The starting design was a nanobody modelled against a GntR-family transcriptional regulator from Lactobacillaceae.

Target sequence: MTEAKYKKIEAILKQRIIDQTYPLNSLLPKEIELAAEFNTSRPTINHAIHNLVQQGFLEQCKRLGTIVKRNKITQEFTHVIQSYNQEMDDKD

Starting nanobody: QVQLQESGGGLVQAGGSLRLSCTASGRDLNLGNMGWFRQAPGKEREFVATVNLLVGFTDYADSVKGRFTISRDNAKNTVYLQMNSLKPEDTAVYYCAARRSYSSGSRDDFDYWGQGTQVTVSS

Co-folded model of the target and the binder:
Amino acid sequence: MTEAKYKKIEAILKQRIIDQTYPLNSLLPKEIELAAEFNTSRPTINHAIHNLVQQGFLEQCKRLGTIVKRNKITQEFTHVIQSYNQEMDDKD
Amino acid sequence: QVQLQESGGGLVQAGGSLRLSCTASGRDLNLGNMGWFRQAPGKEREFVATVNLLVGFTDYADSVKGRFTISRDNAKNTVYLQMNSLKPEDTAVYYCAARRSYSSGSRDDFDYWGQGTQVTVSS
Repeated sequence: MTEAKYKKIEAILKQRIIDQTYPLNSLLPKEIELAAEFNTSRPTINHAIHNLVQQGFLEQCKRLGTIVKRNKITQEFTHVIQSYNQEMDDKD
Repeated sequence: QVQLQESGGGLVQAGGSLRLSCTASGRDLNLGNMGWFRQAPGKEREFVATVNLLVGFTDYADSVKGRFTISRDNAKNTVYLQMNSLKPEDTAVYYCAARRSYSSGSRDDFDYWGQGTQVTVSS
């Protein structure tokens, strides 16, 4: 019916990474702070962050928190099936 | 500096409806949340409703859930509070509040406040 809340938050956080609102190698705000910003629960924030970790944009580091690891959208080879039709786009 | 202007207050009979508006103005608005608080005579100010301006998620005090609806018009830098099924205990000065994007803090931590608009619900 409606888009899950974590997907909307994921999109916003991803955009902040891409537009460097969260700079490369910087820490994201704490999950509780993001939950307060978005009027939502910590588990919802955690879900969005986990997805961005899986996509390679973020890394969760137990000592430090959540760090921005990549801030560019690039075409990547994901599986052999896709490699023969792809071009690399460098969006620096 | 951000300025908040409320409108729409007034006198209404119990069971009636009012719609409050709050418009933000100023330079570099960069607002992340807007909402409403209220203060009845002799009582502390209490949270009523809030909306996140980026994703539209809302939160409400239990006392108003189902009766009040907060909404936004980002193009006009305006939020609305639709108040239905009003009760005498809803009588208060209603304050608009706004919070900058990326500001840390709890739900109740707001940076800018309006002057307030009186809502009076007669029995």

Numbering runs sequentially along each chain, without an antibody scheme. The binder's N33 (CDR1) and N52 (CDR2) both hydrogen-bonded to the backbone of target E37, and N52 also lay against target F38. Further along CDR2, V55 rested on the target's I12 and F38, while F57 covered its helical K5, K8 and I9 and made a backbone hydrogen bond to its N39. From CDR3, Y102 leaned on target R16 and T21.

All structures and binding effects described here came from computer prediction, not from experiment. Each mutant was built from and compared with the template, the best design up to that point. Replacements always refer to the binder.

## Mutant 1: positions 51 and 55

V51→T with V55→W was predicted to be very harmful. The model could not place this mutant reliably. V51 had only grazed target N39, whereas V55 had nestled against target I12 and F38. Tryptophan may have been too large there, although the polar threonine could also have contributed.

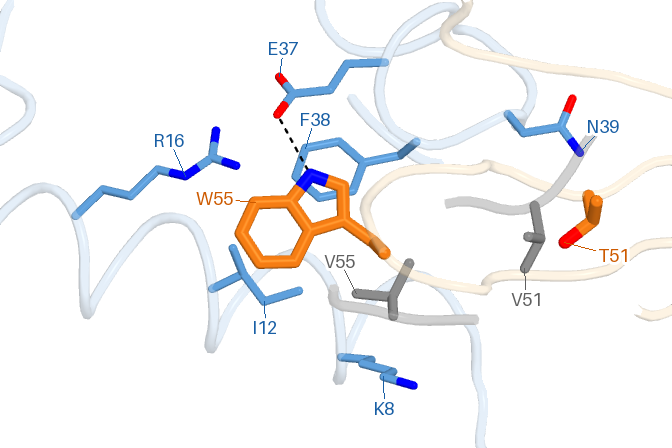
V55→W and V51→T near target I12, F38 and N39, with old side chains gray, new ones orange and target residues blue. Only one of the repeated predictions is pictured each time, with dashes for its possible hydrogen bonds; a bond that most other predictions lack is treated as absent in the text.

## Mutant 2: positions 55 and 102

Combining V55→W with Y102→N gave a much poorer predicted binder. No dependable binding geometry emerged. Besides the possible crowding at 55, the short asparagine amide probably could not cover target R16 and T21 as the tyrosine ring had.

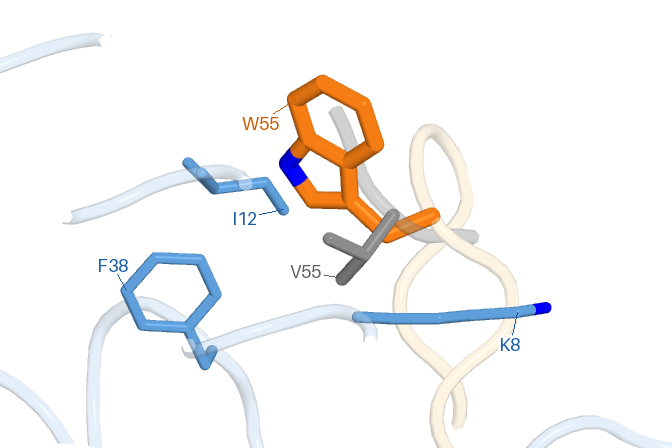
V55→W beside target K8, I12 and F38.

## Mutant 3: positions 57 and 104

F57→W and S104→A together were expected to enhance affinity greatly, and both entered the template. W57 kept phenylalanine's contacts with target K5, K8, I9 and N39 and also reached F38, though V55 loosened from target I12. In CDR3, A104 only skimmed target E33, as serine had. The broader indole, suited to lying across lysine methylenes and hydrophobic side chains, was the likelier cause, but it was not tested alone.

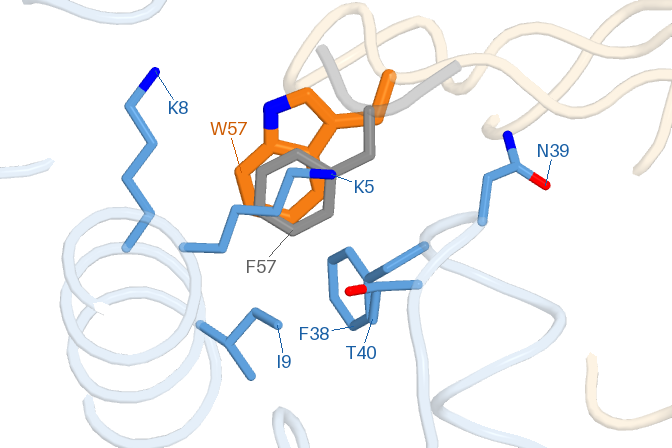
F57→W among target K5, K8, I9, F38 and N39.

## Mutant 4: positions 53 and 57

A mutant carrying L53→R and W57→F was predicted to bind more weakly. Neither residue at 53 held a steady target contact. The smaller ring at 57 exchanged target F38 for T40, and binder D59 left target N39. New hydrogen bonds from binder N33, T50 and Y102 to target A36, N39 and E37, respectively, apparently did not compensate.

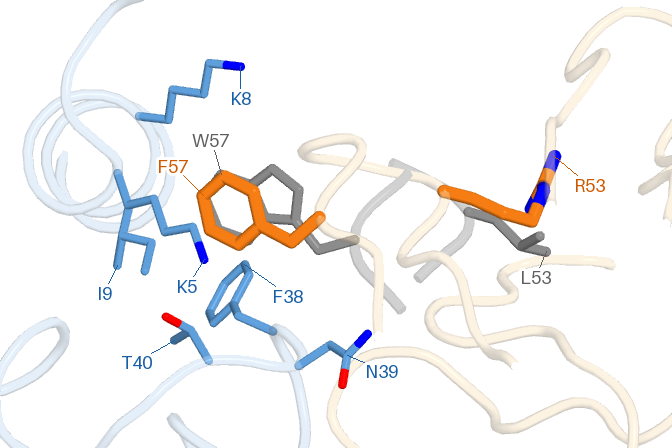
W57→F and L53→R, with target K5, K8, I9, F38 and T40.

## Mutant 5: position 99

On its own, R99→V was predicted to destabilize the complex severely. This CDR3 arginine had merely brushed target A36 and E37; valine made no lasting contact, while W57 picked up target T40. These small changes did not explain the result. Arginine may have supported the loop or offered favorable charge near the glutamate.

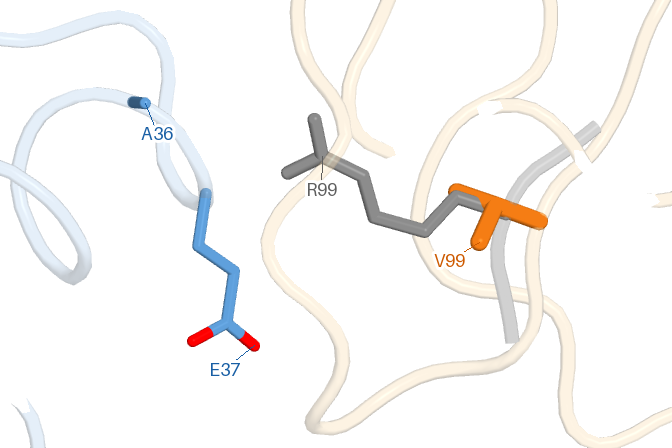
R99→V near target A36 and E37.

## Mutant 6: positions 51 and 105

V51→Q plus G105→Y was expected to reduce affinity sharply. Glutamine lost the faint touch on target N39, while tyrosine settled against target E33, which glycine had only approached, along with A36. The added contact may have come at the cost of disturbing CDR2 or crowding CDR3.

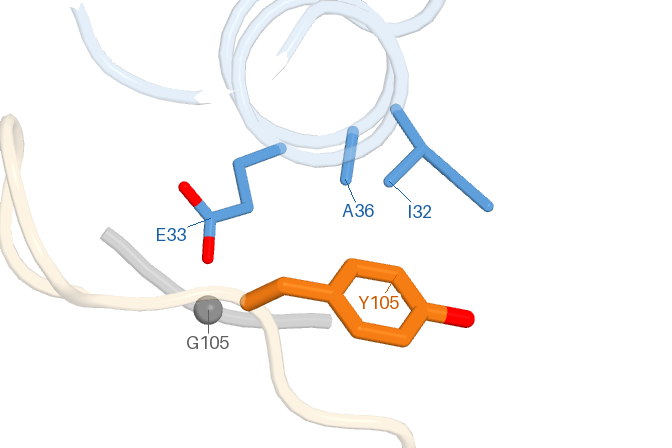
G105→Y beside target I32, E33 and A36.

## Mutant 7: position 105

The single replacement G105→S was predicted to be helpful and joined the template. Serine kept a marginal contact with target E33 and lost the one with A36, so the contacts offered no clear reason. A small side chain might have steadied CDR3 by limiting the flexibility that glycine allows.

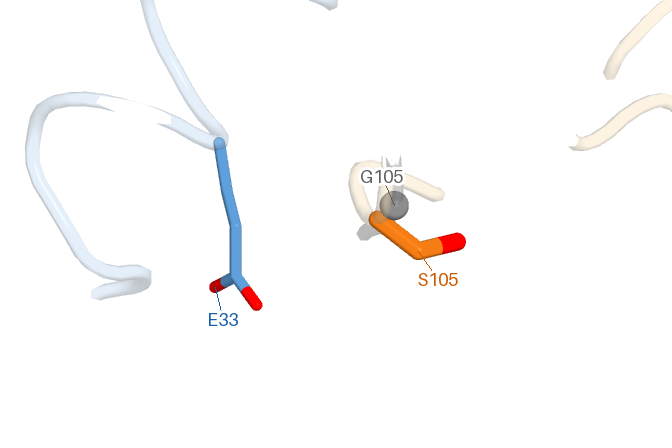
G105→S next to target E33.

## Mutant 8: position 51

With V51→N, the nanobody became a far poorer predicted binder. Its position on the target was uncertain, although valine had scarcely met target N39. All three polar replacements at 51 had now appeared in heavy losses, this one unaccompanied, suggesting that valine's hydrophobic side chain supported the base of CDR2.

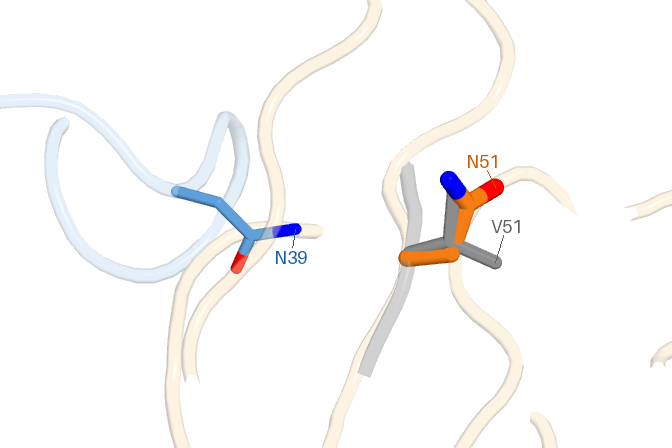
V51→N laid onto the template's pose, near target N39.

## Mutant 9: positions 33 and 54

The pair N33→A and L54→Y was predicted to destabilize the complex greatly. No trustworthy arrangement was found. Alanine lacked the amide that could hydrogen-bond to the backbone of target E37, and tyrosine put a rigid ring where leucine had fitted against target I12. Either might have been responsible.

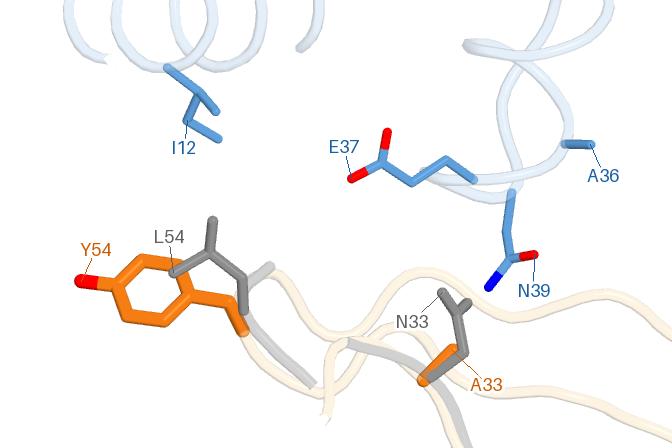
L54→Y and N33→A laid onto the template's pose, with target I12 and E37.

## Mutant 10: positions 54 and 102

Introducing L54→F and Y102→R yielded a mutant predicted to bind much more weakly. It had no convincing docked structure. Position 54 again presented a ring to target I12, while arginine replaced the tyrosine lying on target R16 and T21, plausibly bringing two positive charges together.

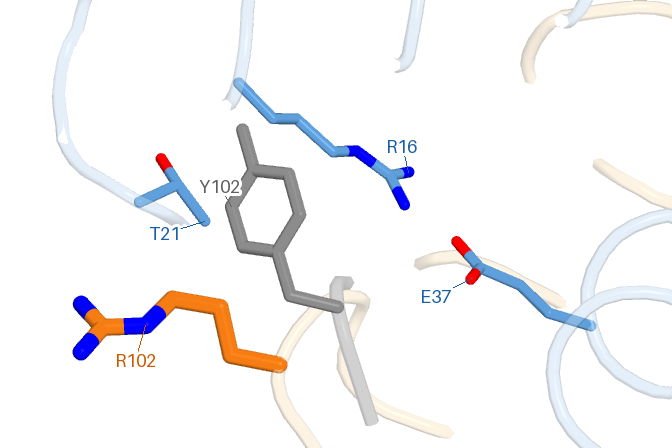
Y102→R laid onto the template's pose, near target R16, T21 and E37.

## Mutant 11: positions 102 and 104

Affinity was expected to fall steeply with Y102→D and A104→K. The model settled on no reliable complex. In principle, aspartate could complement target R16, and lysine could complement target E33, against which A104 now rested. Charge matching apparently did not make up for the missing ring, though lysine's own effect was unresolved.

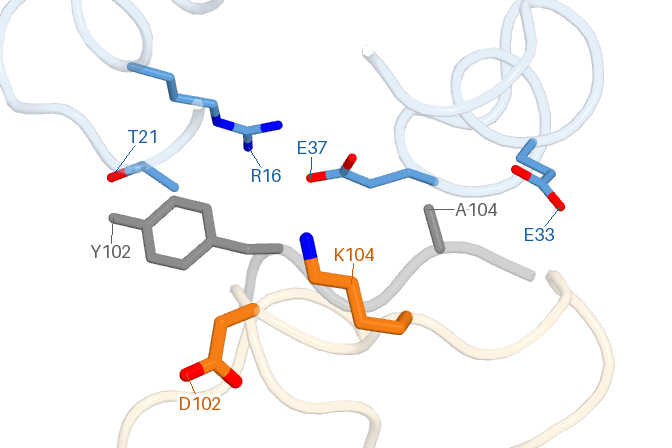
A104→K and Y102→D laid onto the template's pose, with target R16, T21 and E33.

## Mutant 12: positions 55 and 102

V55→E alongside Y102→E was predicted to be highly harmful. The binding mode became uncertain. One carboxylate replaced a valine lightly touching the hydrophobic target residues I12 and F38, where shedding water would be costly. The other replaced the ring on target R16 and T21. Every mutant lacking Y102 had fared badly, but always with a second replacement.

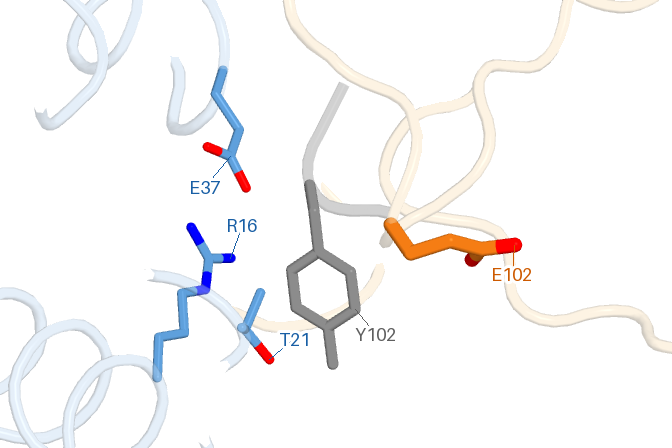
Y102→E laid onto the template's pose, near target R16, T21 and E37.

## Mutant 13: positions 57 and 104

W57→F with A104→P made a poorer predicted binder. This time phenylalanine kept target F38, along with K5, K8, I9 and N39, but lost T40. CDR3 rearranged: proline lay on target A36 and E37 instead of E33, binder S103 met target P29 and E33, and binder R99 hydrogen-bonded to the target's A36 backbone. Y102, however, left target R16 and T21. Proline's constrained backbone may have displaced it, though the smaller ring at 57 could share the cost.

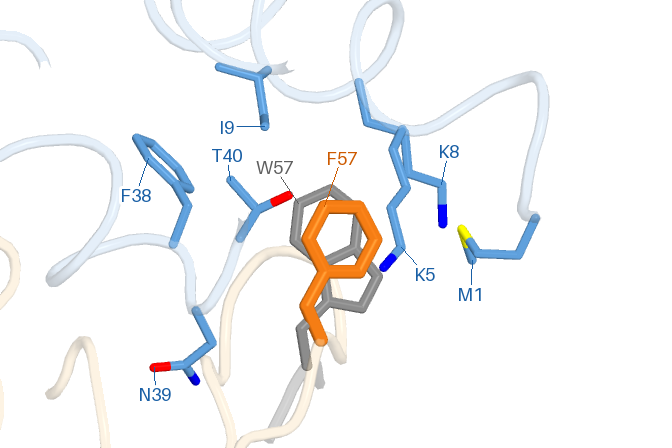
W57→F among target K5, K8, I9, F38, N39 and T40.

## Mutant 14: positions 52 and 104

A large drop in affinity was expected from N52→M and A104→S. The mutant could not be docked with confidence. Methionine might mimic asparagine's packing on target F38, but its side chain could not donate a hydrogen bond to the E37 backbone. Serine at 104, near target E33, had been accommodated in the starting design, making methionine the stronger suspect.

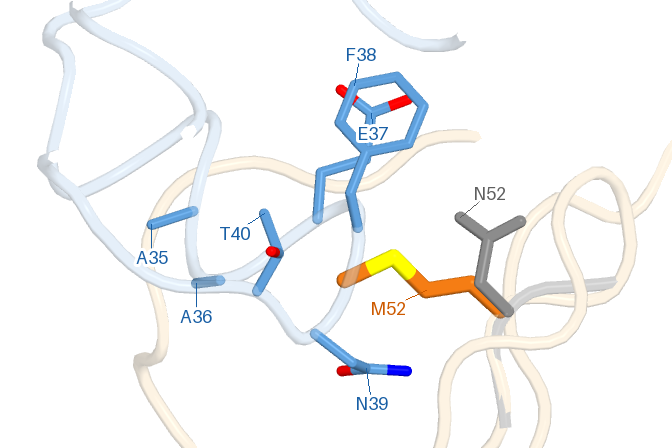
N52→M laid onto the template's pose, beside target E37 and F38.

## Mutant 15: position 33

N33→Y alone was predicted to destabilize the complex profoundly. No credible bound structure remained. Tyrosine can donate a hydrogen bond, but its hydroxyl lies beyond a bulky ring, probably too far out to meet the backbone of target E37 as asparagine had.

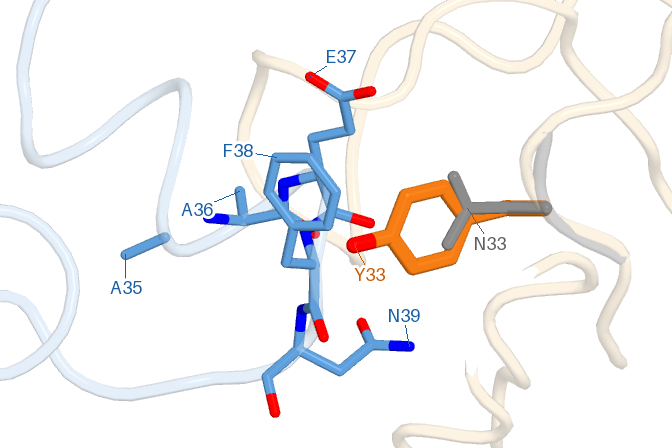
N33→Y laid onto the template's pose, near target A36, E37 and N39.

## Mutant 16: positions 33 and 104

The mutant with N33→H and A104→N was predicted to bind far more weakly. Its placement was again unreliable. Histidine is smaller than tyrosine, yet its ring may still have mispositioned the donor for the target's E37 backbone. Any effect of asparagine near target E33 could not be separated.

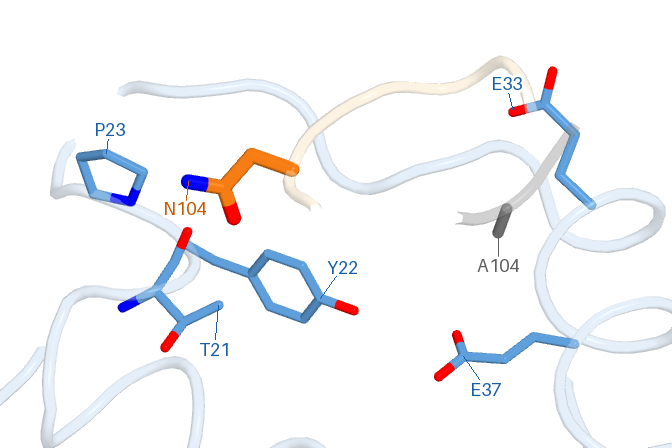
A104→N laid onto the template's pose, near target E33 and E37.

## Mutant 17: position 33

The replacement N33→Q was predicted to be very harmful. Glutamine preserved the amide and added just one methylene, yet the model found no secure fit. The hydrogen bond to the backbone of target E37 therefore seemed to depend on exact reach as well as chemistry.

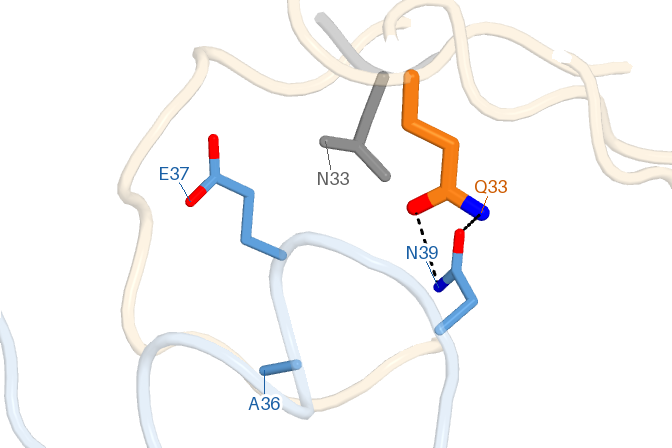
N33→Q beside target A36, E37 and N39.

## Mutant 18: positions 54 and 104

Together, L54→E and A104→R were predicted to stabilize the complex, and both were kept. Glutamate retained leucine's packing on target I12 and added a salt bridge to R16, despite lying close to the like-charged target E37. Where alanine had rested on target E33, arginine extended to a target loop, hydrogen-bonding to the backbone of L27 and L28 and lying against P29. Both side chains offered nonpolar stems with polar tips, and their individual shares were unknown.

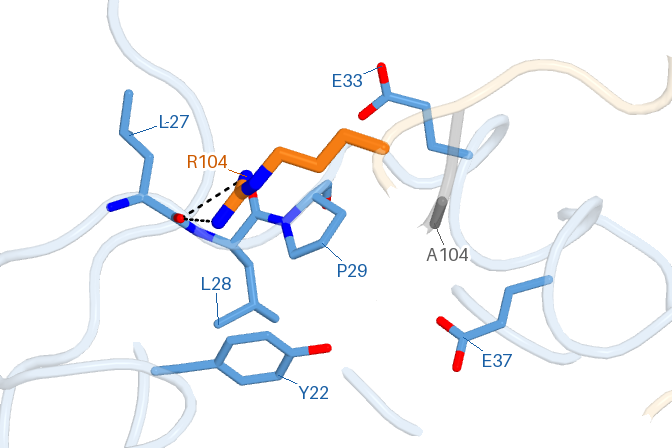
A104→R with target L27, L28, P29 and E33.

## The resulting design

Mutant 18 was the best overall. It differed from the start by L54→E, F57→W, S104→R and G105→S, and was a far better predicted binder, with a confidently modelled interface.

Final nanobody: QVQLQESGGGLVQAGGSLRLSCTASGRDLNLGNMGWFRQAPGKEREFVATVNLEVGWTDYADSVKGRFTISRDNAKNTVYLQMNSLKPEDTAVYYCAARRSYSRSSRDDFDYWGQGTQVTVSS

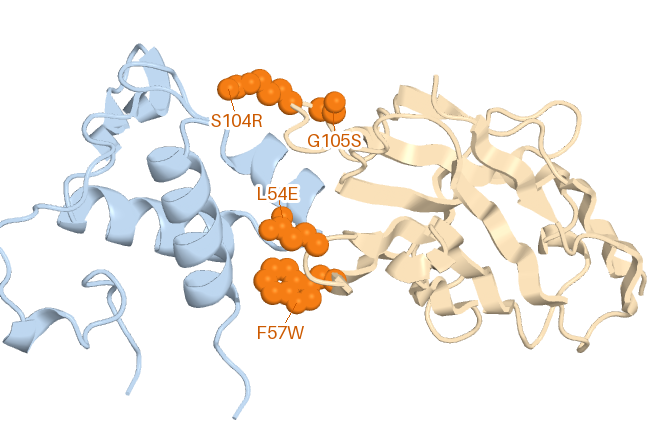
The whole final complex, with the target pale blue, the binder pale orange and side chains that differ from the start as orange spheres.

The predictions favored binder asparagines at 33 and 52, hydrogen-bonded to the backbone of target E37, and tryptophan at 57, spread over target K5, K8, I9 and F38. They also favored keeping Y102 on target R16 and T21, and a compact valine at 55, which ended up against target K8. As a pair, glutamate at 54 and arginine at 104 suited the target's I12–R16 surface and L27–P29 loop. V51, R99 and a small serine at 105 were preferred despite little direct contact.

The clearest changes to avoid, each modelled alone, were enlarging N33, making V51 polar and exchanging R99 for valine. Paired replacements also argued, less decisively, against rings at 54, bulk or charge at 55, proline at 104, and giving up N52, W57 or Y102.